Mutating a nanobody against a mycobacterial DUF5642 protein

The surface this nanobody covers is a set of glycine-rich strands, with neighbouring loops and a short stretch of helix, on a DUF5642 domain-containing protein from Mycobacteriaceae. All structures and outcomes here come from computation, not experiment.

Target sequence: MVAALVLLAGSLAGCSTSETLTSGSPAASPDASPPPVDLARLADLKDDFPPGLTPEPAAPTKVGSKWAYLVGDIVSSGKPFNVDPPACRSLLQPVTADGDADKAGIGAGGPQPPLLGVGVTTPVSVPVPLPPTDCDRMTFEVEGAVPDGTVERLSAPTVDRATTYGLKVIYDAGVEYHYVAILDGRTYVEVVARMAPDFQPDPLLPDLLTKAVTAIRR

Starting nanobody: EVQLVESGGRLVRTGGSLRLSCAASGRHGRINIEGWFRQAPGKEREVVAAIVNWFGFFWHADFVKGRFTISRDNAKNTVYLQMNSLKPEDTAVYYCAAGSEYLTIDTKFYWGQGTQVTVSS

The two are predicted to dock like this:
């Protein structure tokens, strides 16, 4: 199944030029490309992990076509899933990318908690607008053996030219935190954590999100 | 269903190097953790190194840090374990495994059949 991407970059859509301007706010010119991000700078977060976790950076590489369907997949493992309320679904699959996208990461921990990681993927697309409000609490069901769960929406830091939000994903087996930033509509930053049961995500996880954005924008 | 095929295990001398490969094929569910496990005779299977999937960050057990390196070639859907400075206590059957992050606590991994690594004095 292939998502059809419509090219929207910089094209005119009837709001165009300064040729016949009034003092009203004219349509903007086609956007200049956003400033590039430097994914290799994600390794600069190595000292921002808590004591007892020794992070390993993942150097920038391509996503690869076999794995592209997992970009932005927060709960479903690429399986069909339903969300209640249905309008909240895009918070659990905010972006898509193809295999030619670049990714990098830095993380600590193994197959069992504690696990803390930061990942970046660019370019991504935002195929469905994210709900700006509502969705404080959601449930989801996934086909097959993938666990169902509930999700609580969390506050996230304000970041310039970005959409941000947090999620607490609650499974029978434990809790997983996700903090998301989508920069300039094209760069996806995610902090993911599975920690001890008494762990509090604020301030560590929002701070890591902000630091990741600062690092790759430097 | 996921099928995992390991290769590269053999006899090497102490201080030697070896690279294991794990090719994945078949129908996939969510695969969030891929890694290498090992089992020495009379011991339980233990995790050696892992990748937390599409983030691409790596984890290594303390007993192999600085000596073993896990890596992934996404285009080939292949996970590698580069093993350097091998010691006799690294002698074991090495297994490639894949599992979902939701399955890490009481979960079933998909396993390869294993590849024997023997480190001689």
């Amino acid at each position: 199944m292939v998502a059809a991407l419509v090219l929207l970059a910089g094209s005119l859509a009837g709001c165009s030029t300064s040729e016949t301007l009034t003092s009203g706010s004219p349509a903007a010119s086609p956007d200049a490309s956003p400033p590039p991000v430097d994914l290799a700078r994600l390794a600069d977060l190595k000292d921002d992990f808590p004591p007892g976790l020794t992070p390993e950076p993942a150097a920038p590489t391509k996503v690869g076509s076999k794995w592209a369907y997992l970009v932005g997949d927060i709960v479903s493992s690429g399986k069909p899933f339903n969300v209640d309320p249905p309008a909240c679904r895009s918070l659990l699959q905010p972006v898509t990318a193809d295999g030619d996208a670049d990714k990098a990461g830095i993380g600590a921990g193994g197959p069992q908690p504690p696990l803390l990681g930061v990942g970046v993927t660019t370019p991504v697309s935002v195929p469905v607008p994210l709900p700006p409000t509502d969705c404080d609490r959601m449930t989801f069901e996934v086909e097959g053996a993938v666990p169902d769960g509930t999700v609580e929406r969390l506050s996230a830091p304000t970041v310039d030219r970005a959409t941000t939000y947090g999620l607490k994903v609650i499974y029978d087996a434990g809790v997983e935190y996700h903090y998301v930033a989508i920069l300039d509509g094209r760069t996806y930053v995610e902090v993911v954590a599975r920690m001890a049961p008494d762990f509090q995500p604020d301030p560590l996880l929002p701070d890591l999100l902000t630091k990741a954005v600062t690092a790759i924008r430097r | 269903e996921v099928q995992l095929v390991e290769s590269g295990g053999r006899l090497v001398r102490t201080g030697g190097s070896l690279r294991l490969s794990c090719a994945a094929s078949g129908r996939h569910g969510r695969i969030n953790i891929e890694g290498w496990f090992r089992q020495a005779p009379g011991k339980e299977r233990e995790v050696v190194a892992a990748i937390v999937n599409w983030f691409g960050f790596f984890w290594h057990a303390d007993f192999v840090k600085g000596r073993f390196t896990i890596s992934r070639d996404n285009a080939k859907n292949t996970v590698y374990l580069q093993m350097n400075s091998l010691k006799p206590e690294d002698t074991a059957v090495y297994y490639c495994a894949a599992g979902s992050e939701y399955l890490t606590i009481d979960t079933k991994f998909y396993w390869g059949q294993g590849t024997q690594v023997t480190v001689s004095s």

Numbering is sequential along each chain and follows no antibody scheme. Mutations are always in the binder. Each round is made from the current lead, the best design so far, and compared with it. The starting nanobody is the first lead.

Round 1 is W59L+L103K. W59, in CDR2, lies on target loop residues G109 and G110, while L103, in CDR3, has no steady contact. Predicted recognition of the target is poorer in this variant. No reliable pose emerges, so contacts cannot show which mutation is responsible.

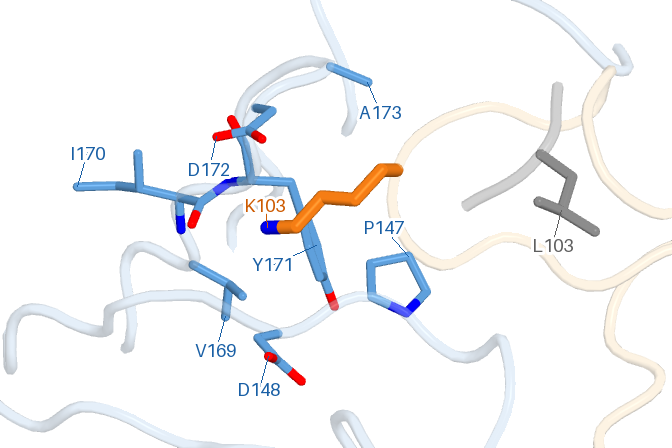
L103K overlaid on the lead's pose near target P147 and Y171, with the old side chain gray, the new one orange and target residues blue. These views use one predicted model apiece and draw its polar contacts as dashes; a bond that most other predictions lack is treated as absent in the text.

Round 2 is F55G+F57V, both in CDR2. F55 rests on target G119, E190 and V192, and F57 on target I106, G107, L115 and G117. Relative to the current lead, the pair is predicted to strongly disfavor complex formation. The binder's placement becomes uncertain. Glycines leave strand backbone exposed, and small side chains probably cannot cover it as aromatic rings do.

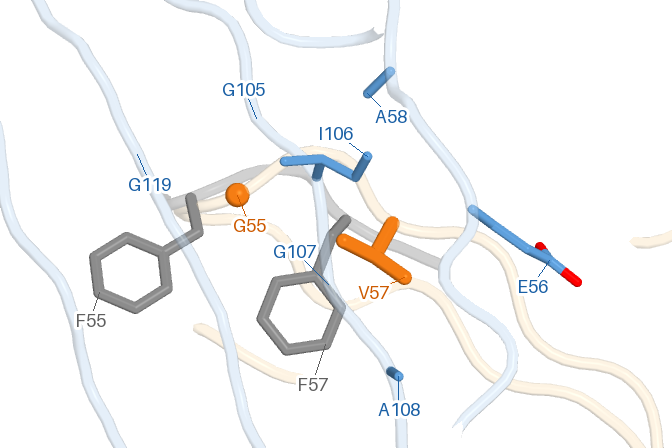
F55G+F57V with target I106, G107 and G119.

Round 3, F55H+F57V, replaces the same two strand-covering rings. The computed verdict is strongly destabilizing for binding, with no dependable pose. Histidine keeps a ring at 55, but that appears insufficient alongside valine at 57.

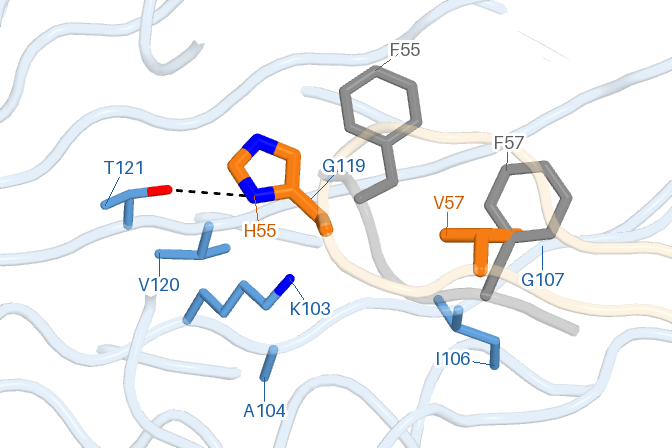
F55H+F57V with target K103, I106, G107 and G119.

Round 4 is I31P+W59G. I31, in CDR1, grazes target W67, and W59 covers target G109 and G110. Binding is expected to be much looser than the current lead's, and the pose is unresolved. Proline may distort CDR1 and glycine removes the whole indole, so either could contribute.

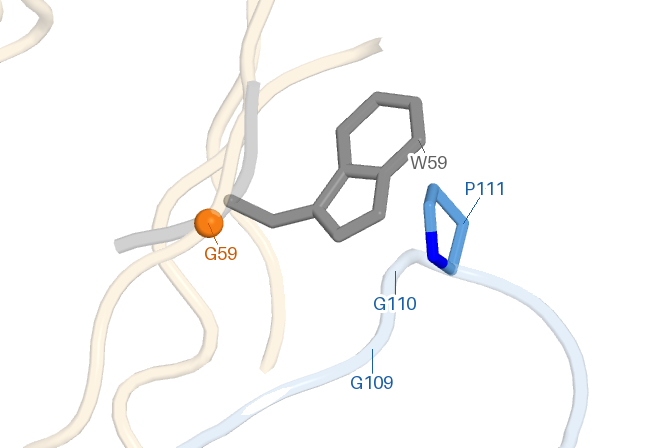
W59G overlaid on the lead's pose beside target G109, G110 and P111.

Round 5 is N53M+F57Q. N53, in CDR2, brushes target W67 and K103, while F57 sits on the strands. If these mutations were made, binding would be expected to suffer. No pose can be trusted, but a flexible polar amide is plausibly a poor substitute for the ring at 57.

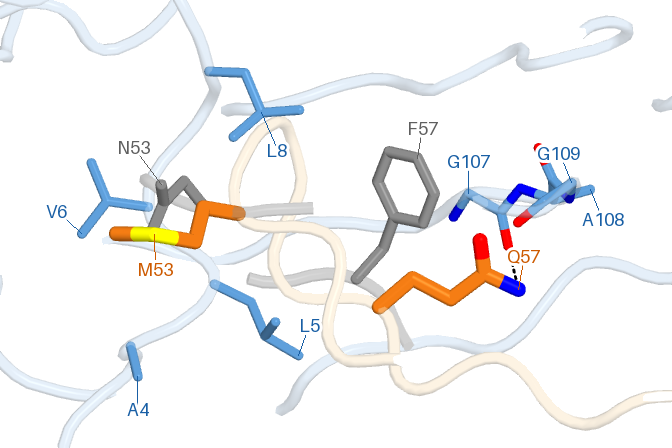
N53M+F57Q with target L5, V6, G107 and G109.

Round 6 is F55H+E101L. F55 contacts target G119, E190 and V192, and E101, in CDR3, only just reaches target R194. Modelled recognition is far poorer, with no settled pose. The smaller, more polar histidine may suit this patch less than phenylalanine, though its effect is not isolated.

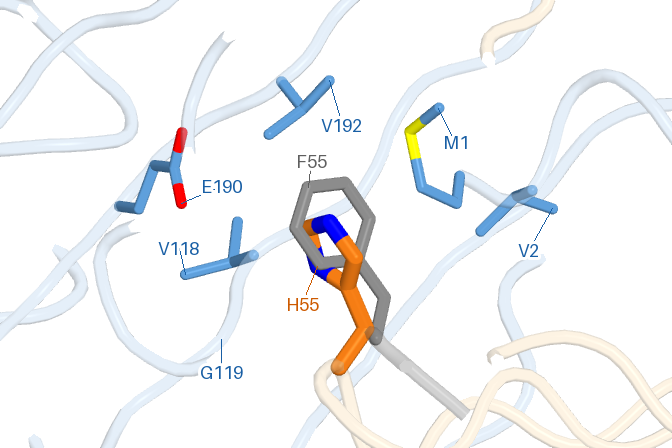
F55H with target G119, E190 and V192.

Round 7 is W59L alone, replacing the indole over target G109 and G110. Relative to the current lead, it is predicted to disfavor complex formation, and the binder cannot be placed reliably. This mutation could by itself account for round 1. In this background, the broad ring seems to help hold the binder in place.

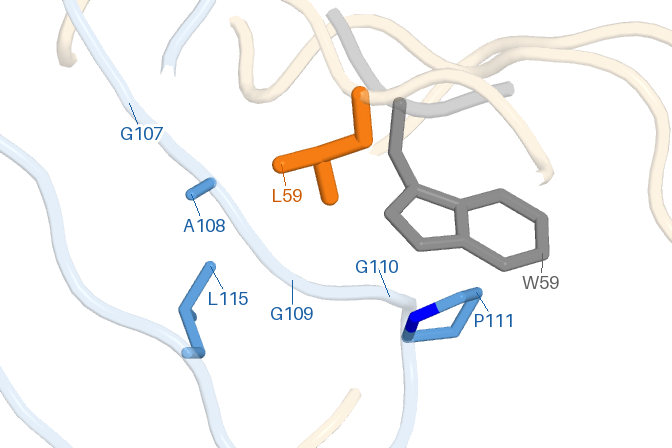
W59L with target G107, G109, G110 and P111.

Round 8 is N53D+E101Y. N53 lightly touches target W67 and K103, as E101 does target R194. The computed verdict is neutral for binding, so the lead stays. D53 remains marginal and Y101 settles against target R194, but the pose shifts, parting binder V52 from target L115 and binder Y102 from target V146. Gains and losses may cancel.

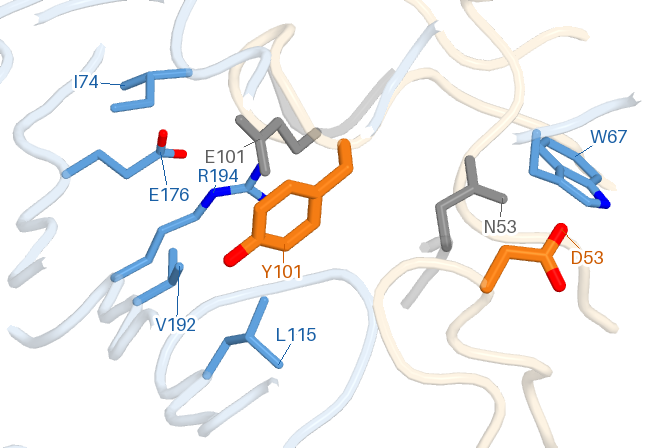
N53D+E101Y with target W67, E176 and R194.

Round 9 is F55H+E101W, changing the ring over target G119, E190 and V192 and the glutamate near target R194. Predicted binding is much looser than the current lead's, without a clear pose. Every variant containing F55H has fared badly, which points to position 55, although each carries a second mutation.

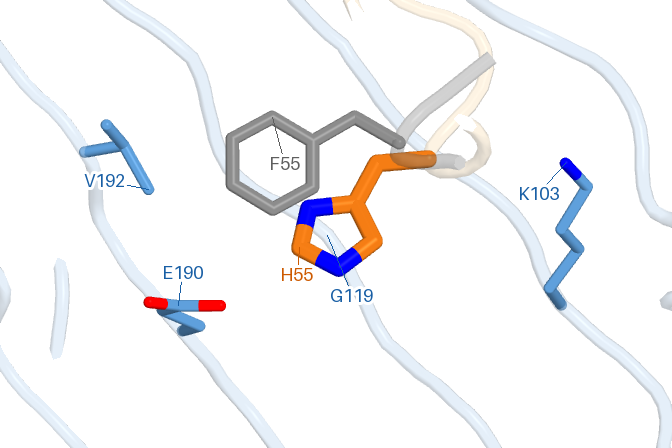
F55H overlaid on the lead's pose with target K103, G119, E190 and V192.

Round 10 is R30T+W59H. R30, in CDR1, skims target D73, I74 and S77, and W59 lies on the target's glycine pair. With these mutations, binding is expected to be severely compromised. The pose is uncertain. Losing the indole fits round 7, but R30T may add a cost of its own.

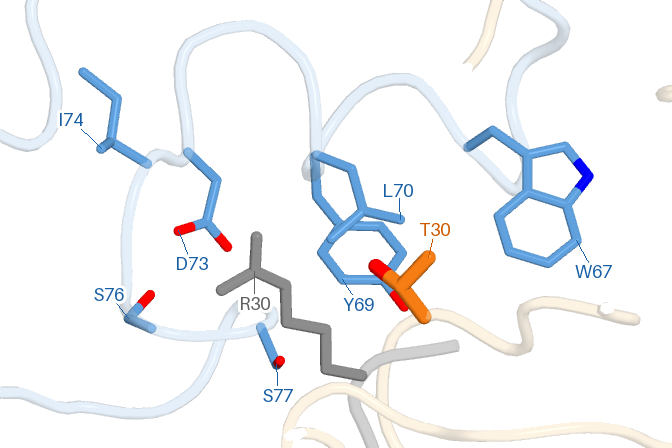
R30T overlaid on the lead's pose near target D73, I74 and S77.

Round 11 is I33L+F57M. I33, in CDR1, leans on target P111, and F57 covers the strands around target G107 and G117. Predicted recognition is far poorer, and no convincing pose is found. Both replacements are hydrophobic, suggesting that shape matters at one or both sites.

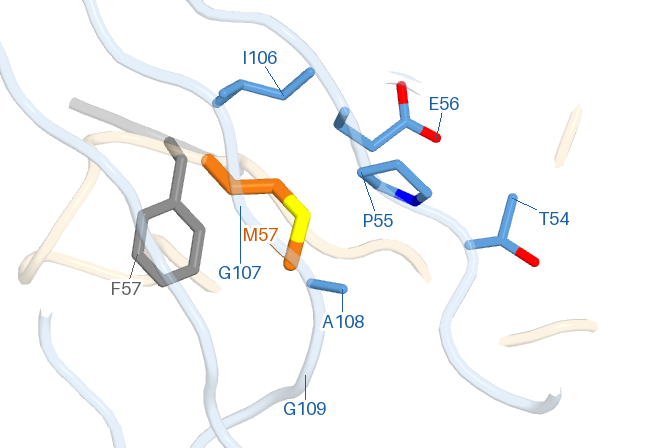
F57M overlaid on the lead's pose near target E56, I106 and G107.

Round 12 is W54K+F57W. W54, in CDR2, rests on target helix residue L70 and makes a backbone hydrogen bond to target K103. F57 contacts target I106, G107, L115 and G117. Relative to the current lead, the pair is predicted to favor complex formation, and both mutations are carried forward.

W57 keeps those strand contacts and adds target V192, while K54 hydrogen-bonds to the backbone of target D73 and I74. The pose shifts: binder I31 and N53 gain backbone hydrogen bonds to target Y69 and K103 respectively, and binder N32 meets target L70. Binder I33, V52 and Y102 leave target P111, L115 and V146. The larger ring probably covers the strands better, and lysine's amine suits backbone carbonyls, but neither mutation can be credited alone.

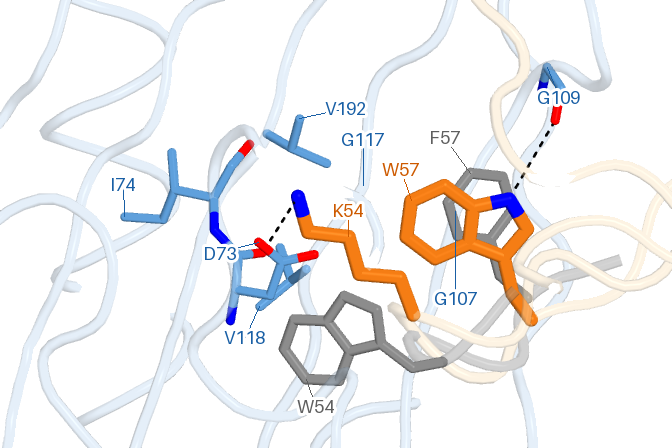
W54K+F57W with target D73, I74, G107, G117 and V192.

Round 13 is L103K+T104Y, at two CDR3 positions without a steady hold on the target. The computed verdict is stabilizing for binding, and the variant becomes the current lead. The pose shifts, and both new residues lie against target P147. A tyrosine ring and lysine's aliphatic stem can each pack against proline, which may explain the joint gain.

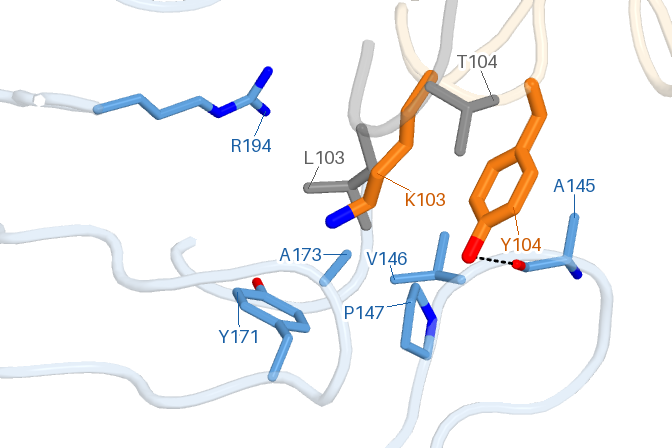
L103K+T104Y with target V146, P147 and Y171.

Round 14 is W57A, at the ring spanning target I106, G107, L115, G117 and V192. Binding is predicted to be much looser than the current lead's. A57 merely grazes target A58. The pose shifts, and although binder F55 picks up target L115, binder N53 loses its backbone hydrogen bond to target K103. This single mutation is the clearest sign that a large side chain at 57 anchors the interface.

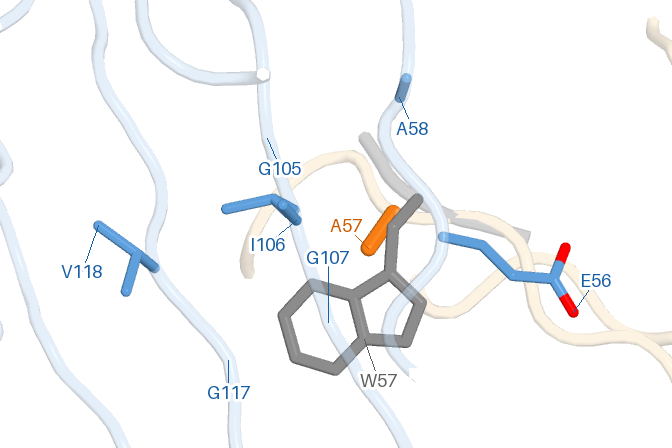
W57A with target A58, I106, G107 and G117.

Round 15 is Y102G+K103L. Binder Y102 sits on target P111, and binder K103 on target P147. If these mutations were made, binding would be expected to stay about the same, so they are not kept. In a shifted pose, G102 just brushes target R194, L103 takes over target P111, and binder I105 reaches target Y171. CDR3 seems able to trade one contact for another.

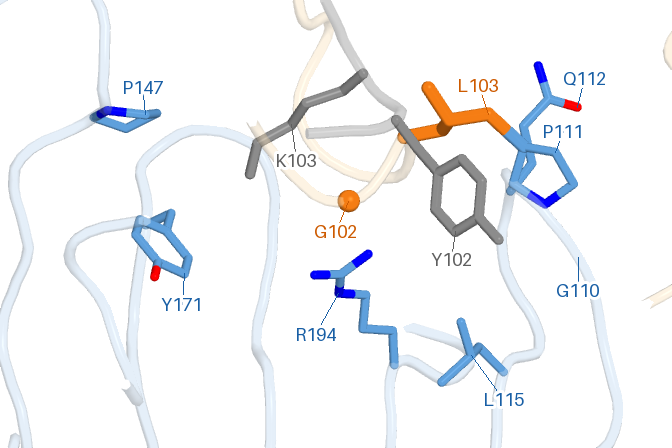
Y102G+K103L with target P111, P147, Y171 and R194.

Round 16 is N53Q+E101V. N53 lies against target W67 and makes a backbone hydrogen bond to target K103. E101 hydrogen-bonds to target S77 but sits near the like-charged target E176. Predicted recognition is about the same, and the lead is unchanged. Q53 keeps the asparagine's contacts, and V101 meets target P111. Binder H28 and F55 gain target W67 and G119, while binder R30 leaves target Y69 and binder S100 loses its backbone bond to target S77. Relief of charge repulsion may offset the lost hydrogen bonds.

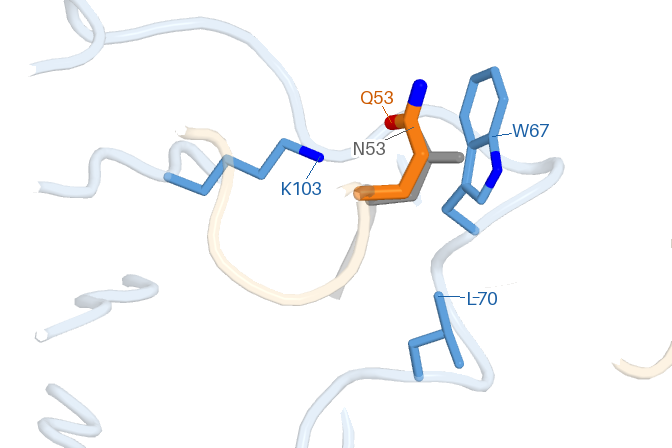
N53Q with target W67, L70 and K103.

Round 17 is W59L. In the current lead, W59 covers target G109, G110 and P111 and hydrogen-bonds to the backbone of target G109. Relative to that lead, the mutation is predicted to favor complex formation, and it is kept. L59 fits against target G107 and G109. Binder W57 gains target G105 and a hydrogen bond to the backbone of target V118, and binder F55 gains target G119. The same mutation was unfavorable in round 7. With tryptophan now at 57 and the pose shifted, a smaller neighbour may let that ring settle more fully.

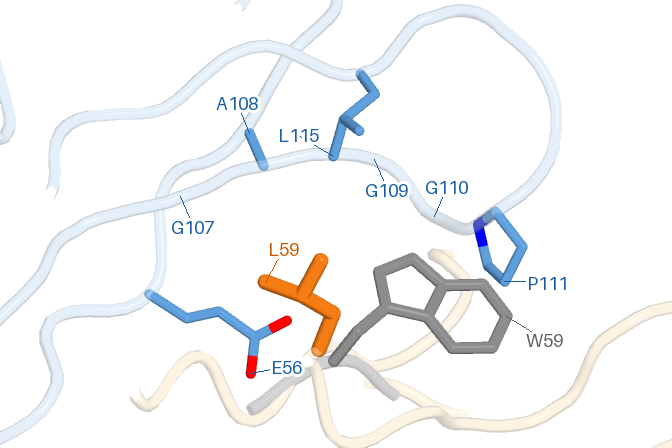
W59L with target G107, G109, G110 and P111.

The best design overall carries W54K+F57W+W59L+L103K+T104Y. It is predicted to bind far better than the start, and its interface is modelled with confidence.

Final nanobody: EVQLVESGGRLVRTGGSLRLSCAASGRHGRINIEGWFRQAPGKEREVVAAIVNKFGWFLHADFVKGRFTISRDNAKNTVYLQMNSLKPEDTAVYYCAAGSEYKYIDTKFYWGQGTQVTVSS

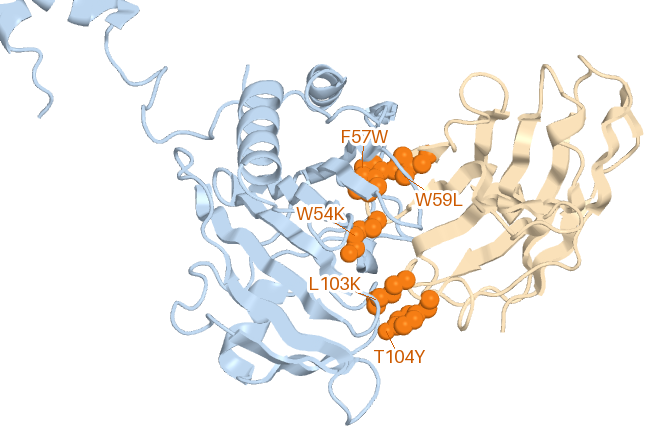
The whole final complex, with the target pale blue, the binder pale orange and side chains that differ from the start as orange spheres.

The predictions favor a binder that lays flat aromatic rings from CDR2 across the target's glycine-rich strands: phenylalanine at 55 over target G119, E190 and V192, and tryptophan at 57 over target G107 and G117. Lysine at 54, tested only together with F57W, offers a hydrogen bond to the target backbone at D73. Position 59 depends on context, preferring tryptophan in the starting design and leucine once the other retained mutations are present.

In CDR3, the predictions favor lysine at 103 with tyrosine at 104, though their contacts vary: in the final model binder K103 lies on target Y171, and neither keeps a steady hold on target P147. Binder positions 53, 101 and 102 accept some paired changes without predicted gain. The main things to avoid are small or non-aromatic residues at 57 and, on the evidence of paired mutations, glycine or histidine at 55.